# Designing a minibinder against a tetratricopeptide repeat protein

The target is a tetratricopeptide repeat protein 24-like sequence from a Eupercaria fish, possibly just one domain. The site spans several helices, where hydrophobic patches alternate with charged side chains.

Target: MASDASPSGDGEVKVRRRSEERRSEERRSEERRSEERKEVQEAGIEELTSAGHRALQEGRTEDALTCFNHALKAAGQLQDSRVLRACSFNLGAAYVEAGRPQKGLDLLRLAQSGPKADRLPDLQFNLALAHNELGQNQQAAAYFLQAAQLYRSQGDGGSEGDACMELSRCYSRVQVRTGTRNRT

Starting binder, 68 residues: MEKQVIEVLLRGLEFAIGDQEEFERFVESLKALGTNQEIIEAQAAKLLEVAKEKGQSEDGKPPKFIKL

This is the structural model for those sequences.
């Protein structure tokens, strides 16, 4: 014990330097293991997200909710707010697709709370769909209008058309109570 | 906001030109917002001439999703 630590001043200095080098090596080793764990977790999240998309394409909405919910839970373990917001966005969209707009809205609002993404018109569009399903036509119209203008500025005519069609529906529904074409 | 909605829907008639039900819905919405009938008809006539030359169609509308 004491002979290994050596009571000489040179021995104590060497022991301290070795301790610092060992701690540095342990820190670097833990950093590598942490990065490897992140890579595995990110790959798992990507696979779950892809499975969720496939389930939606096949009309299996409950399976998609399961996949996106698992992706969101896994994203919570990464401490990466960008991935967490993307997973929250997708789960929110899936709830809207499933006819559960309040849960969808809550999750979409979580995706909204971080730094701006270049997907802002997609977020506005999905927020509008959620509000639309809740019967909140004025709020839905405001979001569809914003989405249409942003899609146009980005040159996305397909999505602009989607937003315009939904916007027109918001005003057509308001007309129903005031003597629509179905009443004479 | 209503002026902006009218502008967006007037321009957006082109997205509905290939679907008569959607086109009629756009027109009804523009009328409900107080848009002059003559303006609606002029825009529709213009777009119908362009559509005959190009053959447009449009469809919608699932929520948007992010690929990771």
């Amino acid at each position: 014990m004491a002979s290994d630590a050596s009571p000489s001043g040179d021995g104590e200095v060497k022991v301290r330097r070795r301790s610092e080098e060992r701690r540095s090596e342990e820190r670097r080793s833990e950093e590598r293991r942490s990065e490897e764990r992140k890579e595995v977790q990110e790959a798992g999240i990507e696979e779950l997200t892809s499975a969720g998309h496939r389930a939606l394409q096949e009309g299996r909405t409950e399976d998609a909710l399961t996949c996106f919910n698992h992706a969101l839970k896994a994203a919570g373990q990464l401490q990466d707010s960008r991935v967490l917001r993307a997973c929250s966005f997708n789960l929110g969209a899936a709830y809207v697709e499933a006819g559960r707009p309040q849960k969808g809205l809550d999750l979409l609002r979580l995706a909204q709370s971080g730094p701006k993404a270049d997907r802002l018109p997609d977020l506005q569009f999905n927020l509008a769909l959620a509000h639309n399903e809740l019967g909140q036509n004025q709020q839905a119209a405001a979001y569809f209008l914003q989405a249409a203008q942003l899609y146009r500025s980005q040159g996305d005519g397909g999505s602009e058309g989607d937003a315009c069609m939904e916007l027109s529906r918001c005003y057509s529904r308001v007309q129903v109570r005031t003597g629509t074409r179905n009443r004479t | 906001m209503e002026k902006q909605v009218i502008e967006v829907l007037l321009r957006g008639l082109e997205f509905a030109i290939g679907d008569q039900e959607e086109f009629e819905r756009f027109v009804e919405s523009l009328k409900a917002l107080g848009t002059n009938q003559e303006i609606i008809e002029a825009q529709a006539a213009k777009l119908l001439e362009v559509a005959k030359e190009k053959g447009q169609s449009e469809d919608g509308k699932p929520p948007k999703f992010i690929k990771l």

The binder's first two helices lie against the target between Ala142 and Ser172, while its tail reaches toward the target's His53 and Asn90. All structures and outcomes here are computer predictions, with no binding measured. Each variant puts several substitutions into the baseline, the best binder so far.

1. With histidine in place of Leu33, glycine in place of Lys64 and phenylalanine in place of Leu68, the prediction is about level. His33 still touches the target's Tyr171, but Gly64 gives up the salt bridge to its Asp162, and Phe68 leaves its Thr49. The binder shifts and its Arg11 pairs with the target's Glu160, perhaps compensating. The baseline stays.

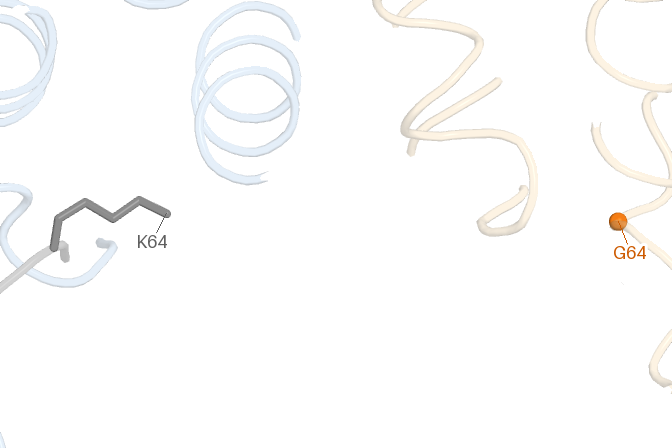
Glycine in place of Lys64, with the old binder laid onto the new pose and no target residue near enough to draw; close-ups show old side chains gray, new ones orange and target residues blue. These views use one predicted model apiece and draw its polar contacts as dashes; the discussion ignores those that don't recur across predictions.

2. Leucine in place of Gly12, tryptophan in place of Pro62 and glutamine in place of Phe65 come out behind in the prediction. No reliable pose emerges. In the baseline, the tail's Phe65 sits among the target's His53, Leu56, Phe68, Asn90, Ala93 and Ala94, a largely hydrophobic pocket. Glutamine may suit it poorly, though the two bulkier newcomers could also be responsible.

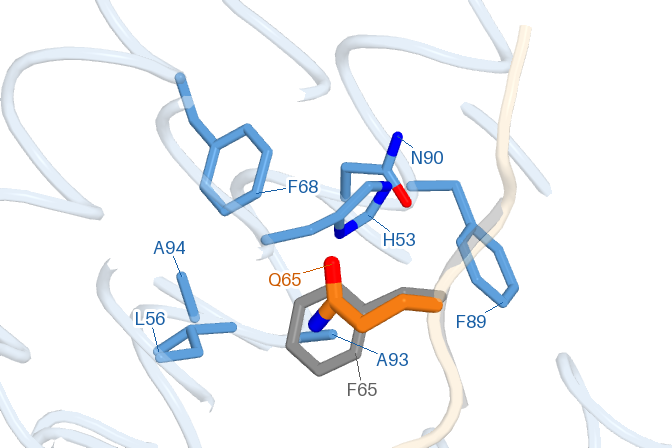
Glutamine in place of Phe65, beside the target's His53, Leu56 and Phe68.

3. The modelled interface deteriorates with valine in place of Leu9, leucine in place of Phe26 and phenylalanine in place of Pro63. The binder's position becomes uncertain. Leu9 and Phe26 were helix anchors on the target's Cys164 to Ser168 stretch, and smaller side chains may leave gaps. Losing Pro63 may also loosen the tail over the target's Ala93 and Leu129.

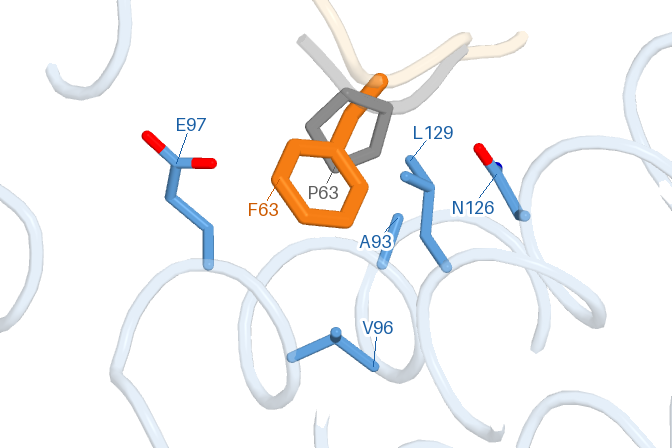
Phenylalanine in place of Pro63, near the target's Ala93, Val96, Glu97 and Leu129.

4. Aspartate in place of Arg11, isoleucine in place of Phe26 and isoleucine in place of Glu58 are predicted to be damaging together. The model cannot settle on a pose. Aspartate removes a like-charge encounter with the target's Arg152 but may create another with its Glu160, and isoleucine lacks the ring that covered its Cys164 and Met165.

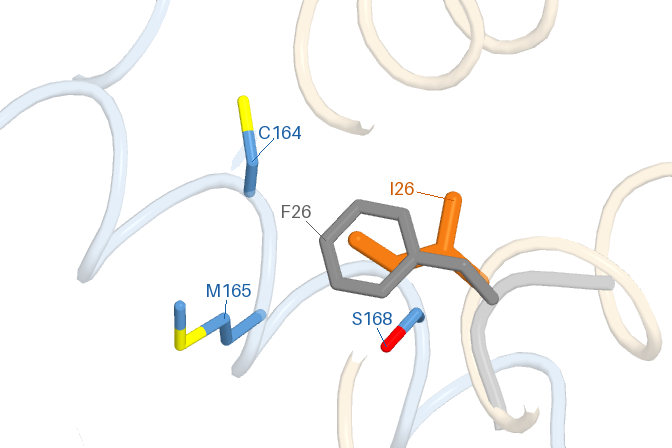
Isoleucine in place of Phe26, with the target's Cys164, Met165 and Ser168.

5. With glutamine in place of Arg25, threonine in place of Phe65 and valine in place of Ile66, predicted affinity rises sharply. Gln25, in the second helix, removes a positive charge that lay beside the target's Arg169, plausibly easing repulsion. Thr65 trades most of its pocket packing for a hydrogen bond to the target's His53, while Val66 keeps the contacts with its Ala86 and Phe89. The binder's Arg11 also pairs with the target's Glu160. Credit cannot be divided, and all three enter the baseline.

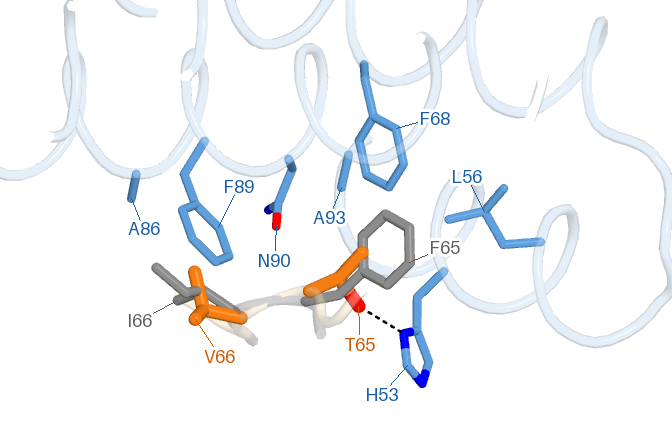
Threonine in place of Phe65 and valine in place of Ile66, near the target's His53, Phe89 and Asn90.

6. Phenylalanine in place of Gln4, phenylalanine in place of Leu9, tryptophan in place of Leu48 and alanine in place of Gly60 are predicted to destabilize the complex severely. No dependable pose remains. The baseline's third helix now meets the target, with Leu48 against the target's Ser168 and Arg169, while Leu9 touches its Cys164 and Leu167. Large rings may overcrowd these contacts.

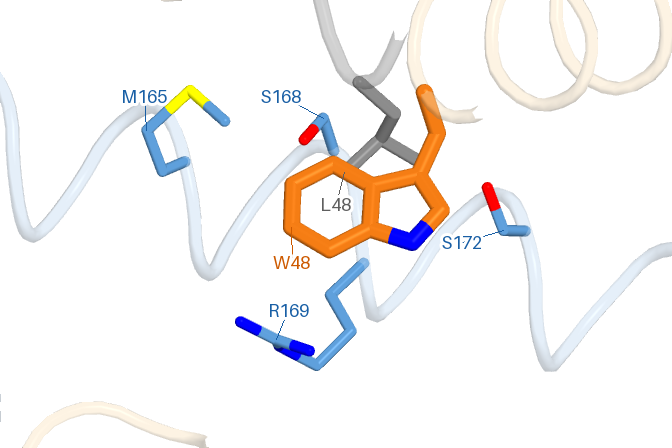
Tryptophan in place of Leu48, by the target's Met165, Ser168, Arg169 and Ser172.

7. Aspartate in place of Glu58, histidine in place of Pro62 and isoleucine in place of Val66 are predicted to be tolerated, with little net change. His62 gains a hydrogen bond to the target's Glu97, while Asp58 loses a backbone bond to its Arg169. Ile66 makes the same contacts as valine, suggesting either branched side chain fits. The baseline is kept.

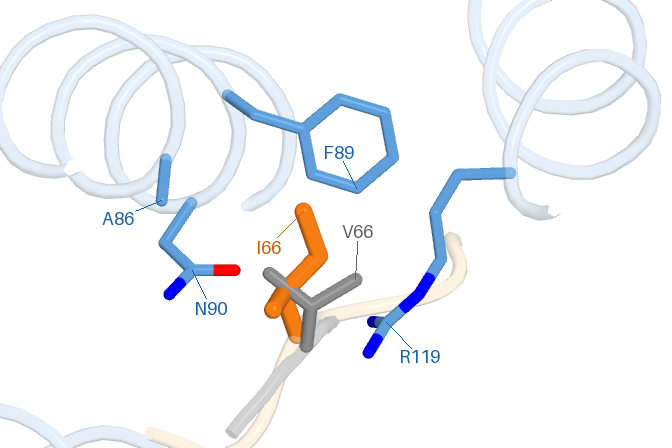
Isoleucine in place of Val66, beside the target's Ala86, Phe89, Asn90 and Arg119.

8. Predicted affinity falls steeply with leucine in place of Met1, valine in place of Glu41, phenylalanine in place of Leu47 and methionine in place of Glu58. The placement is too uncertain to read. Met1 had rested on the target's Ala141, Ala142 and Leu145, and Leu47 on its Cys164 and Met165. Differently shaped side chains may fit badly, even when hydrophobic.

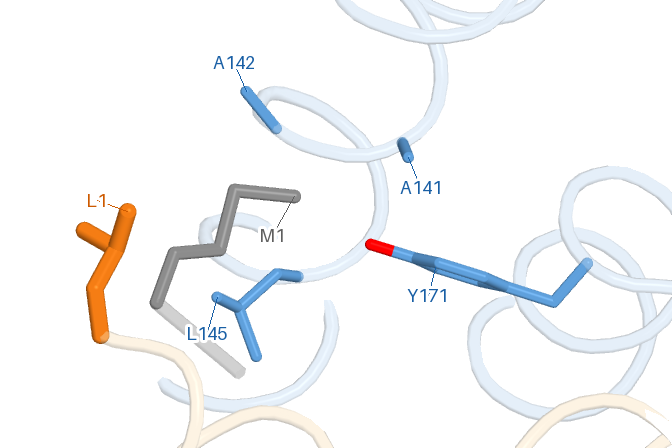
Leucine in place of Met1, with the variant laid onto the earlier pose near the target's Ala141, Ala142 and Leu145.

9. A variant with leucine in place of Asp59, arginine in place of Lys64, phenylalanine in place of Thr65 and isoleucine in place of Val66 comes out far behind in the prediction. The contacts do not explain this: Phe65 refills its pocket, Arg64 keeps the salt bridge to the target's Asp162, Ile66 holds on, and Leu59 only grazes the target. More contacts need not mean a better design.

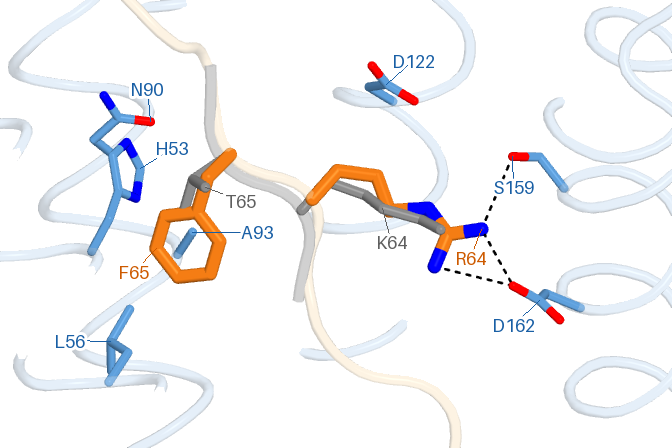
Arginine in place of Lys64 and phenylalanine in place of Thr65, with target residues including Asp122, Asp162, His53 and Leu56.

10. Isoleucine in place of Arg11, aspartate in place of Lys61, methionine in place of Pro62 and arginine in place of Lys64 are predicted to be highly damaging. The model finds no convincing pose. Ile11 cannot form the salt bridge to the target's Glu160, and Asp61 puts a negative charge where lysine paired with its Asp162. This acidic patch probably repels it.

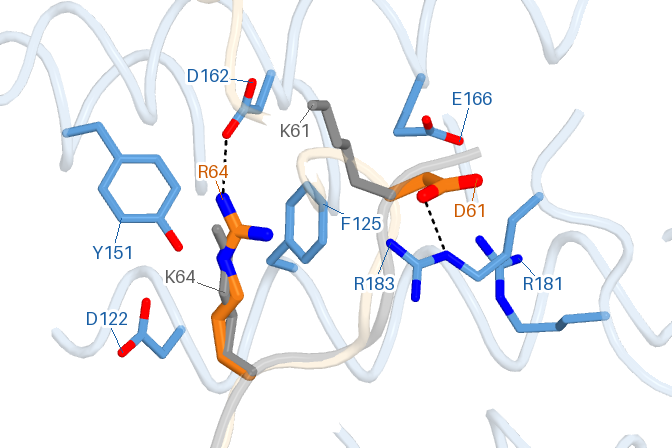
Arginine in place of Lys64 and aspartate in place of Lys61, near the target's Asp122, Phe125, Asp162 and Glu166.

11. The modelled interface improves with lysine in place of Phe15, aspartate in place of Glu58, lysine in place of Asp59 and phenylalanine in place of Thr65. Phe15, on the first helix, had no lasting contact in the baseline, whereas Lys15 forms a salt bridge with the target's Glu160. Phe65 fills its pocket again, Asp58 keeps the backbone bond to the target's Arg169, and Lys59 only brushes that residue. Charge pairing and packing may both help, although Phe65 was also in variant 9. This becomes the baseline.

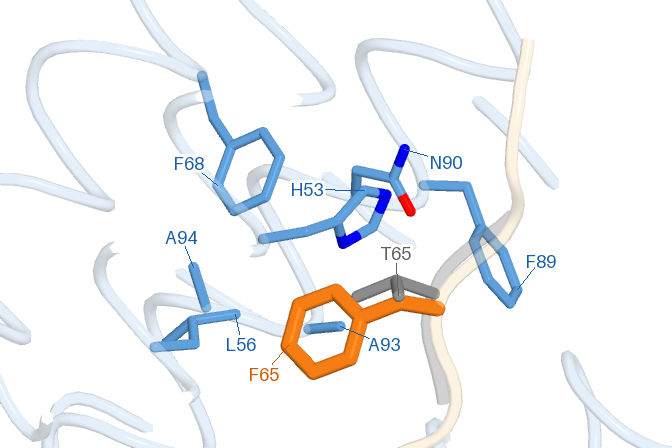
Phenylalanine in place of Thr65, among the target's His53, Leu56, Phe68, Asn90, Ala93 and Ala94.

12. With proline in place of Gly12, methionine in place of Leu47 and arginine in place of Lys61, predicted affinity falls a long way. Proline may distort the first helix, which loses contacts at Met1, Val5 and Val8. Met47 only skims the target's Cys164 and Met165. Arg61 retains the salt bridge to the target's Asp162 but no longer lies against its Phe125.

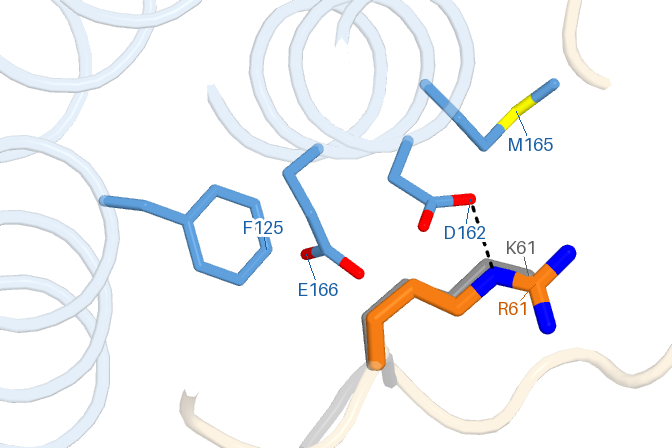
Arginine in place of Lys61, with the target's Phe125, Asp162, Met165 and Glu166.

13. Tyrosine in place of Lys59, alanine in place of Lys61 and glutamate in place of Phe65 are predicted to destabilize the complex greatly. The binder shifts, and none of the three holds a contact. Alanine cannot pair with the target's Asp162, and a charged glutamate is costly to bury in a hydrophobic pocket, so the tail probably loses two anchors at once.

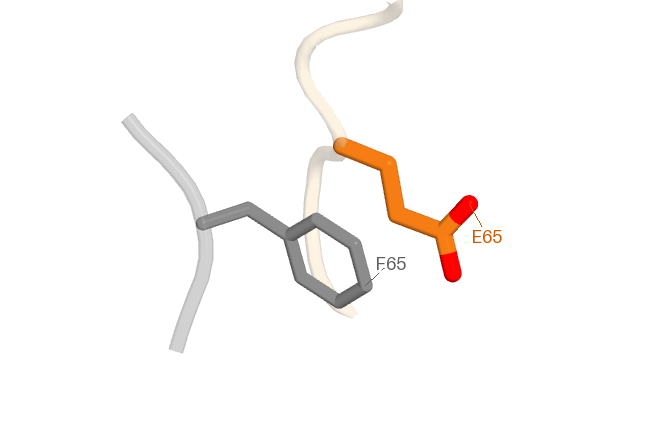
Glutamate in place of Phe65, with the old binder laid onto the new pose and no target residue close enough to show.

14. Valine in place of Leu47, threonine in place of Ser57 and phenylalanine in place of Leu68 leave the design behind in the prediction. The shorter Val47 touches the target's Ser168 instead of its Cys164 and Met165, and Thr57 loses a backbone bond to its Arg169. Phe68 leaves the target's Thr49 for its Ile45, Glu46, Ala86 and Cys87, apparently without making up the losses.

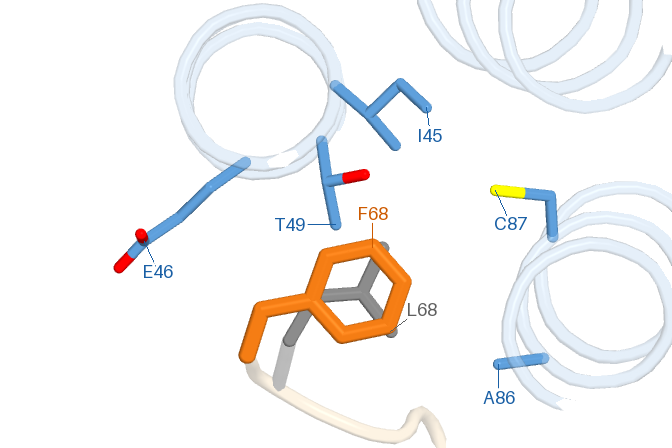
Phenylalanine in place of Leu68, near the target's Ile45, Glu46, Thr49, Ala86 and Cys87.

15. The modelled interface deteriorates badly with tryptophan in place of Leu47, tyrosine in place of Gln56, arginine in place of Asp58 and serine in place of Phe65. No trustworthy pose is found. Tryptophan may crowd the target's Cys164 and Met165, and Arg58 could repel its Arg169. Serine would leave the pocket mostly empty, though so did threonine in variant 5.

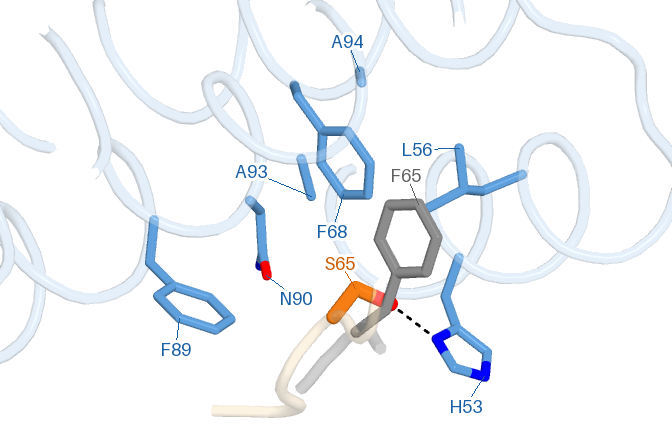
Serine in place of Phe65, beside the target's His53, Leu56, Phe68 and Asn90.

Variant 11 is the best design overall, far ahead of the start in the prediction and with a confidently modelled interface. It carries Lys15, Gln25, Asp58, Lys59 and Val66, with the original Phe65 restored.

Final binder: MEKQVIEVLLRGLEKAIGDQEEFEQFVESLKALGTNQEIIEAQAAKLLEVAKEKGQSDKGKPPKFVKL

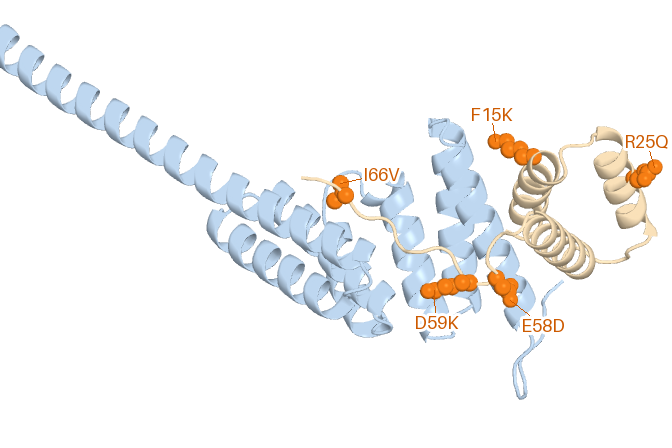
The final complex, with the target pale blue, the binder pale orange and side chains that differ from the start as orange spheres.

Since substitutions always came in groups, lessons about single positions are inferences. On the binder's helices, the predictions favor medium-sized hydrophobic side chains: Val5, Val8 and Leu9 over the target's Leu145 and Leu167, and Leu47 and Leu48 along its Cys164 to Arg169 stretch. Every variant that replaced Leu9, Leu47 or Leu48 fell behind.

They also favor positive charges facing the target's acids, with Arg11 and Lys15 at its Glu160, and Lys61 and Lys64 at its Asp162. In the tail, Pro63 lies over the target's Ala93 and Leu129, Phe65 fills the pocket by its His53 and Leu56, and valine or isoleucine at 66 covers its Phe89. Threonine is a workable alternative at 65.

The predictions argue against large rings at the leucine contacts, proline within the first helix, acidic residues at binder positions 11, 61 and 65, and a positive charge at 25 when it faces the target's Arg169.